The target was the archaeal small ribosomal subunit protein eS6.

Target sequence: MANFKVVVSDPKEGRAYQIDIKDAEANALIGKAIGDVVDGAIFGLAGYKVQITGGCDGSGFVMKPDLPGPRRQRILTATGVGYVPKLPGQRRRKMMRGKEIAPDIIQVNAKIVEYGSKSIKALLGLETAEEAPAAE

Starting minibinder sequence: DYDYENLFGLISIYQVFGLSDKEFLRRLRRLGFDIKDISKYFDEIWEEFEEFVVNNFAFPYNYFSKKKIKKLFKKAVQ

All structures and binding effects described here were predicted computationally, not measured.

## Step 1: E5K/F17W/R27P

Introducing E5K/F17W/R27P sharply lowered predicted binding, so the starting design remained the incumbent, the best so far. Binder E5 had formed a salt bridge with target K64, F17 had rested against target K5, I106 and Q107, and R27 had grazed target G58. The variant could not be placed reliably. Charge repulsion, a bulkier ring or a proline disrupting helix 2 could each have been responsible.

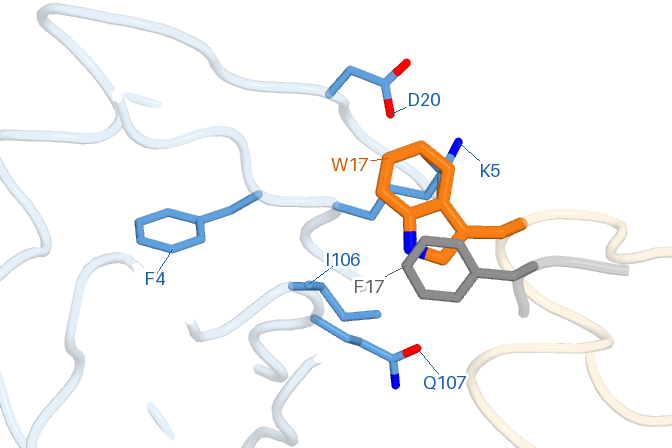
F17W near target K5, I106 and Q107, with the old side chain gray, the new one orange and target residues blue. Here and below, any dashes link polar atoms that lie close in one sampled model; the discussion ignores those that don't recur across predictions.

## Step 2: Y2Q/E5T/E48M/F57T

Y2Q/E5T/E48M/F57T was predicted to be highly unfavorable for binding. Binder Y2 had touched target P88, E48 had brushed target K86, and F57 had met target N109 while its backbone hydrogen-bonded to target S9. No trustworthy complex emerged, perhaps because two aromatic rings and the charge at binder position 5 disappeared together.

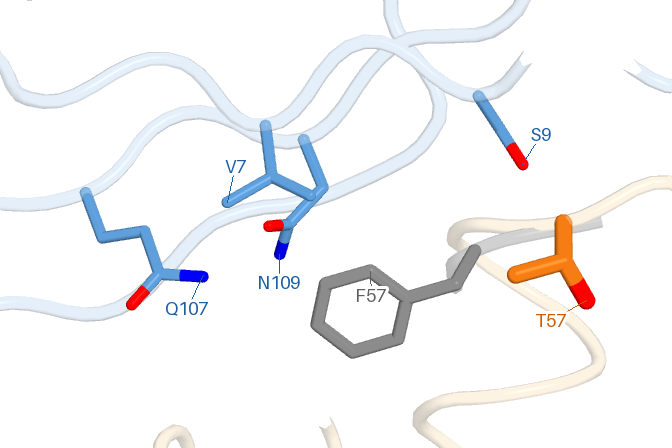
F57T near target S9 and N109.

## Step 3: E5Q/I13S/V16N/E48V

E5Q/I13S/V16N/E48V in the binder greatly weakened modeled binding. On helix 1, I13 had covered target C56, G58 and I106, and V16 had covered target K5, V7 and Q107. The variant's placement was uncertain. Polar replacements probably suited this patch poorly, although E5Q also removed the charge facing target K64.

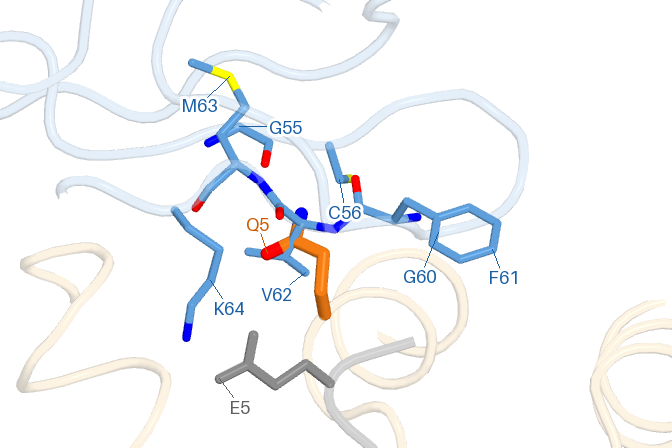
E5Q, overlaid on the incumbent's pose, near target F61, V62 and K64.

## Step 4: F57W

Against the incumbent, F57W was predicted to bind better, and it was carried forward. This helix 3 residue kept its contact with target N109, added target V62, and switched its backbone hydrogen bond from target S9 to T53. The larger indole ring plausibly filled the surface more fully. As the binder shifted, its D3 gained a salt bridge with target K64, while its Y4 and V16 lost target L87 and V7, respectively.

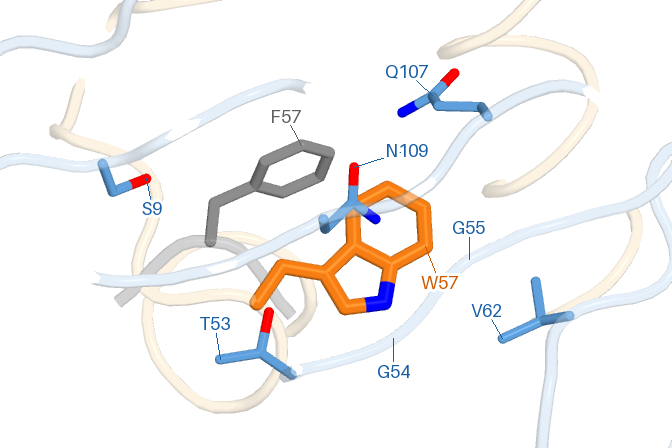
F57W near target S9, T53, V62 and N109.

## Step 5: Y2R/F17R/R27Y/P60Q

The variant modeled here was Y2R/F17R/R27Y/P60Q, and it appeared to impair binding. Binder R2 brought a like charge near target K86. Binder Y27 lost the hydrogen bond that R27 now made to the target G58 backbone, and Q60 gave up the loop proline's contacts with target G14, R15 and A16. Binder R17 still lay against target K5 and I106, bonding to the latter's backbone, but left target Q107. The binder also moved, losing its salt bridges to target K64 despite gaining one to target R92. No single mutation could be blamed.

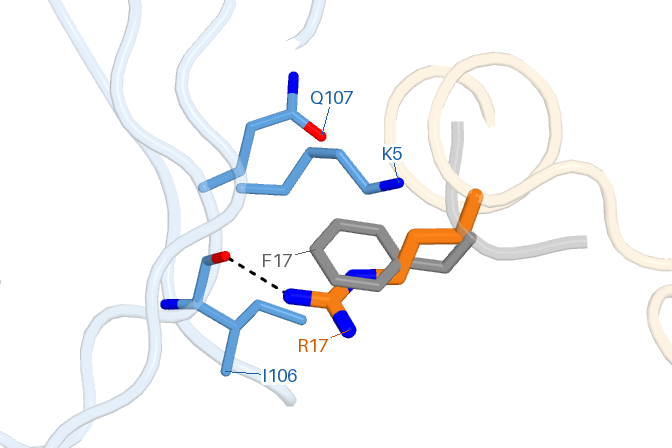
F17R near target K5, I106 and Q107.

## Step 6: S12N/Y41F/W57H

Introducing S12N/Y41F/W57H lowered computed binding steeply. Binder S12 had hydrogen-bonded to target Q107, whereas binder Y41 had no stable target partner. Disturbing that bond or shrinking the ring beside target V62 and N109 were plausible causes, but there was no dependable structure to check.

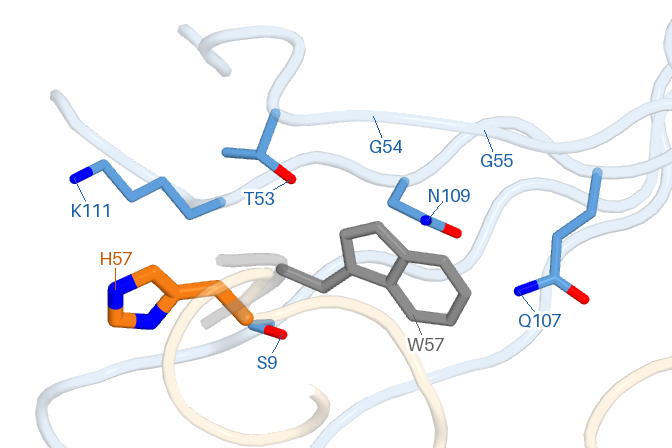
W57H near target T53 and N109.

## Step 7: I13L/R27K/F52H

I13L/R27K/F52H was roughly neutral for predicted binding and was not kept. Binder L13 retained the isoleucine's partners and added target Q107, while K27 preserved the bond to the target G58 backbone, suggesting that similar side chains could serve at both positions. Binder H52 lost only a marginal contact with target V62.

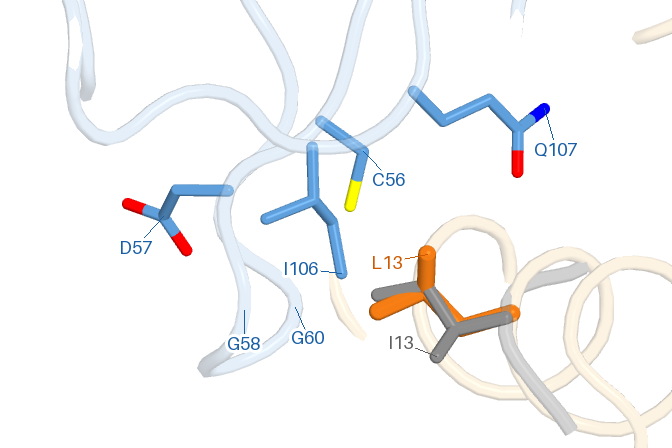
I13L near target C56, G58, I106 and Q107.

## Step 8: G9L/P60H/Y63N

G9L/P60H/Y63N in the binder severely weakened predicted binding, leaving no convincing complex. Binder G9 had sat just within reach of target C56, G60 and V62, where leucine may not have fitted. The loop also lost P60 and Y63, the latter having leaned on target V7 and A16 and hydrogen-bonded to target Q18.

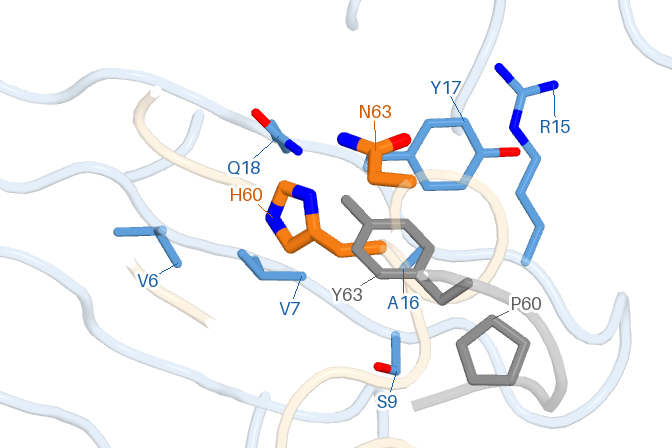
P60H/Y63N, overlaid on the incumbent's pose, near target V7, R15, A16 and Q18.

## Step 9: Y2F/N6E/V16I

Y2F/N6E/V16I was computed to be about equivalent to the incumbent, which stayed. Binder E6 met target F61 as asparagine had, and I16 kept target K5 while trading target Q107 for Q18. Binder F2 lost only a glancing touch with target K94, so the mutated positions seemed to sacrifice little.

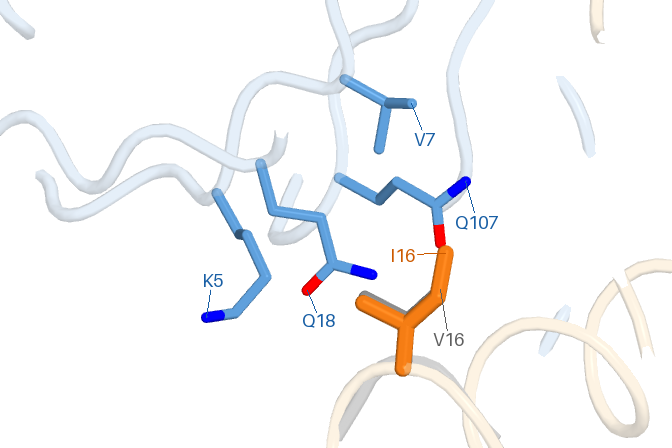
V16I near target K5, Q18 and Q107.

## Step 10: N6Q

N6Q was modeled alone and appeared to leave binding essentially unaffected, so it was not adopted. The longer amide kept target F61, reached target G60 and hydrogen-bonded to the target S59 backbone. However, the binder shifted and its D3 lost the salt bridge to target K64, possibly offsetting those gains.

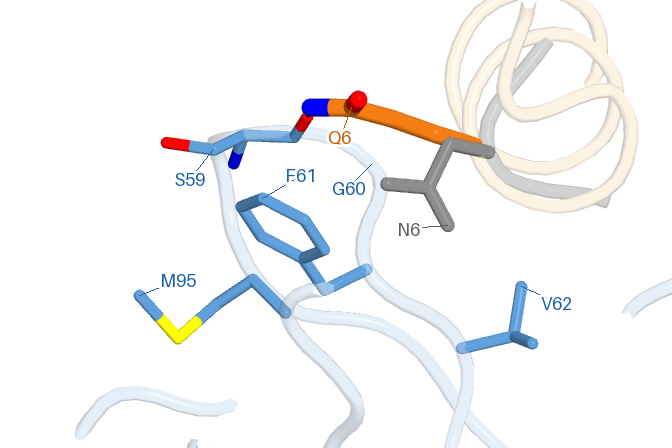
N6Q near target S59, G60 and F61.

## Step 11: Y4E

Introducing Y4E left predicted binding about the same, and the incumbent stood. Binder position 4 exchanged target G82 for V81, while binder D1 gained a salt bridge with target R74 and binder E5 reached target V62. The aromatic ring seemed dispensable.

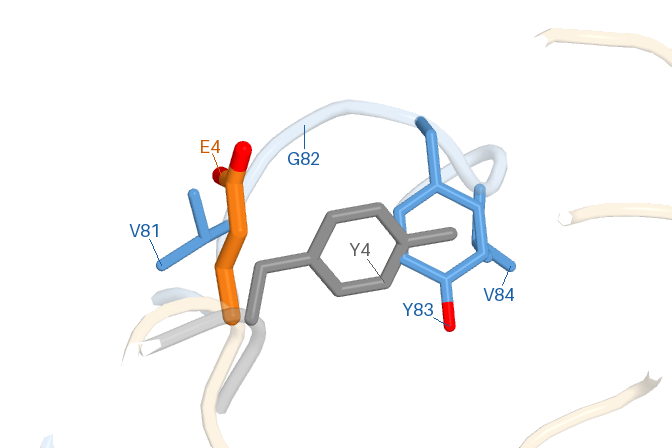
Y4E near target V81 and G82.

## Step 12: Y4E/N6Q/F17L

Y4E/N6Q/F17L was predicted to be favorable for binding and became the incumbent. Binder E4 had no lasting target contact, Q6 repeated its interactions from step 10, and L17 held target K5 and I106 while releasing Q107. Elsewhere, binder V16 regained target V7 and L31 met target S59, although binder D3 and I13 lost target K64 and C56, respectively. Because Y4E and N6Q had each been neutral, the smaller leucine may have helped helix 1 settle. Yet F17L was never tested alone, and the gain could have required the combination.

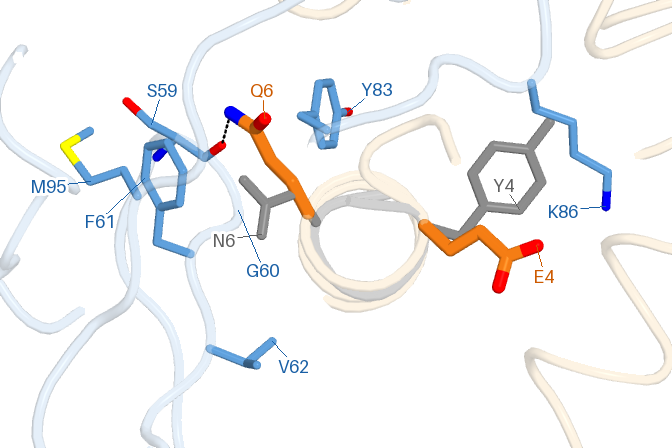
Y4E/N6Q with target S59, G60, F61, Y83 and K86.

## Step 13: I69V

I69V in the binder left computed binding much as it was and was set aside. Neither side chain at this helix 4 position engaged the target, so removing a methyl group presumably mattered little.

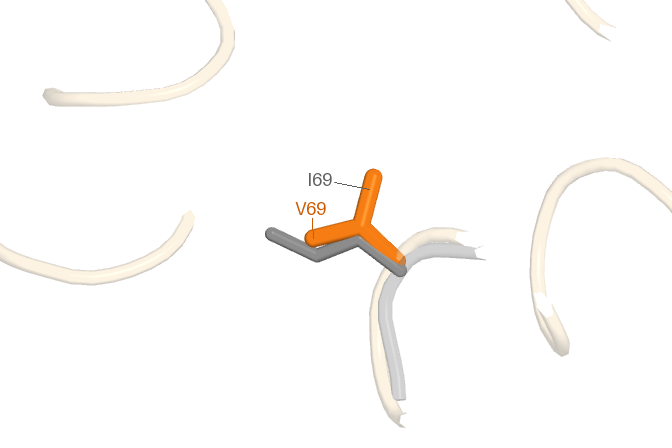
I69V, with no target residue close enough to draw.

## Step 14: G9H/L10T/S12Y/P60Q

Compared with the incumbent, G9H/L10T/S12Y/P60Q was predicted to bind far worse, and its position on the target was unresolved. Binder L10 had lain across target S59 and G60, and threonine offered less nonpolar surface. Large rings at binder positions 9 and 12 may have crowded helix 1 off the target, while P60Q again removed the proline beside target G14, R15 and A16.

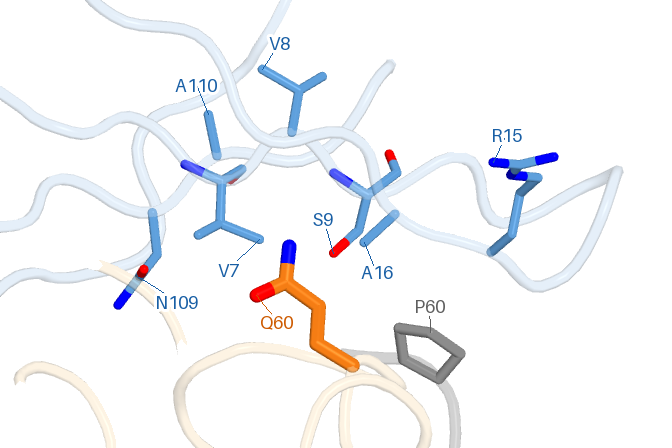
P60Q, overlaid on the incumbent's pose, near target S9, R15 and A16.

## Step 15: V16T/N56L/A58S/Y63F

This step modeled V16T/N56L/A58S/Y63F, which appeared to impair binding. Binder T16 gained a hydrogen bond to target Q107 and packing against target Q18, but lost target K5 and V7. Binder F63 lacked the hydroxyl and no longer bonded to target Q18. Contacts at binder positions 56 and 58 were unchanged, making V16T and Y63F the likelier, though unproven, causes.

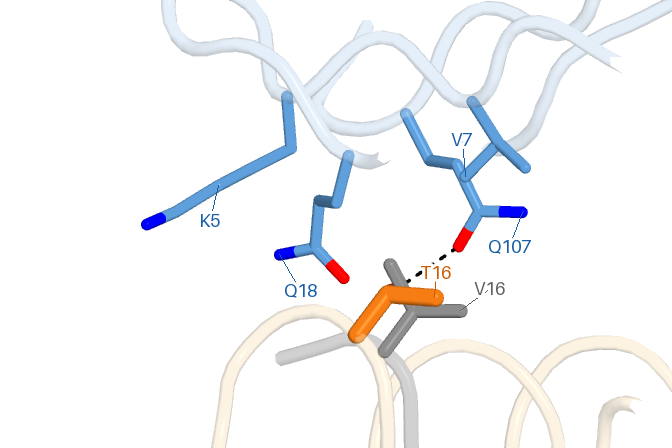
V16T near target K5, V7, Q18 and Q107.

## Step 16: L31F/S39L/I69V/K74E

Introducing L31F/S39L/I69V/K74E raised predicted binding, and all four mutations were kept. On helix 2, F31 rested against target S59 as leucine had, while the other three positions made no consistent target contact before or after. The binder shifted, but the contacts did not explain the gain.

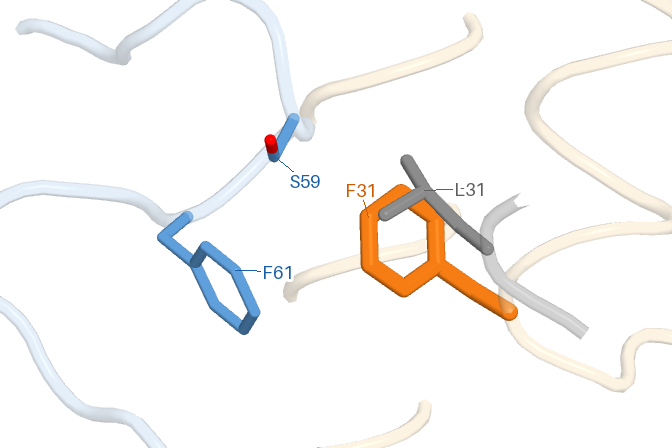
L31F near target S59 and F61.

## What the predictions favored

The best design carried Y4E/N6Q/F17L/L31F/S39L/F57W/I69V/K74E. It was predicted to bind far better than the start, with a confidently modeled interface.

Final sequence: DYDEEQLFGLISIYQVLGLSDKEFLRRLRRFGFDIKDILKYFDEIWEEFEEFVVNNWAFPYNYFSKKKVKKLFEKAVQ

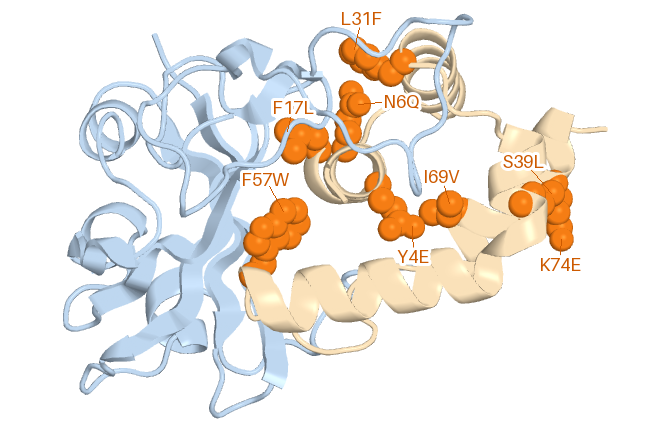
The final complex, with the target pale blue, the binder pale orange and side chains that differ from the start as orange spheres.

On binder helix 1, the predictions favored aliphatic side chains: L10 against target S59 and G60, I13 against target G58 and I106, and V16 and L17 across target K5, V7, I106 and Q107. Polar contacts bordered them, joining binder E5 to target K64, S12 to target Q107, and Q6 to the target S59 backbone. Helix 2 supplied F31 against target S59 and a long hydrogen-bond donor, arginine or lysine, at position 27 for the target G58 backbone.

Tryptophan at binder position 57, against target V62 and N109, gave the only improvement isolated to one mutation. In the following loop, A58 bonded through its backbone to target S9, F59 covered target V7 and N109, P60 lay along target G14 to A16, and Y63 offered a hydrogen bond to target Q18.

The predictions argued against bulk at binder positions 9 and 12, polar replacements at 10, 13, 16 and 17, smaller residues at 57, and loss of E5, P60 or the Y63 hydroxyl. Each of these was tried only alongside other mutations, so its individual cost remained an inference.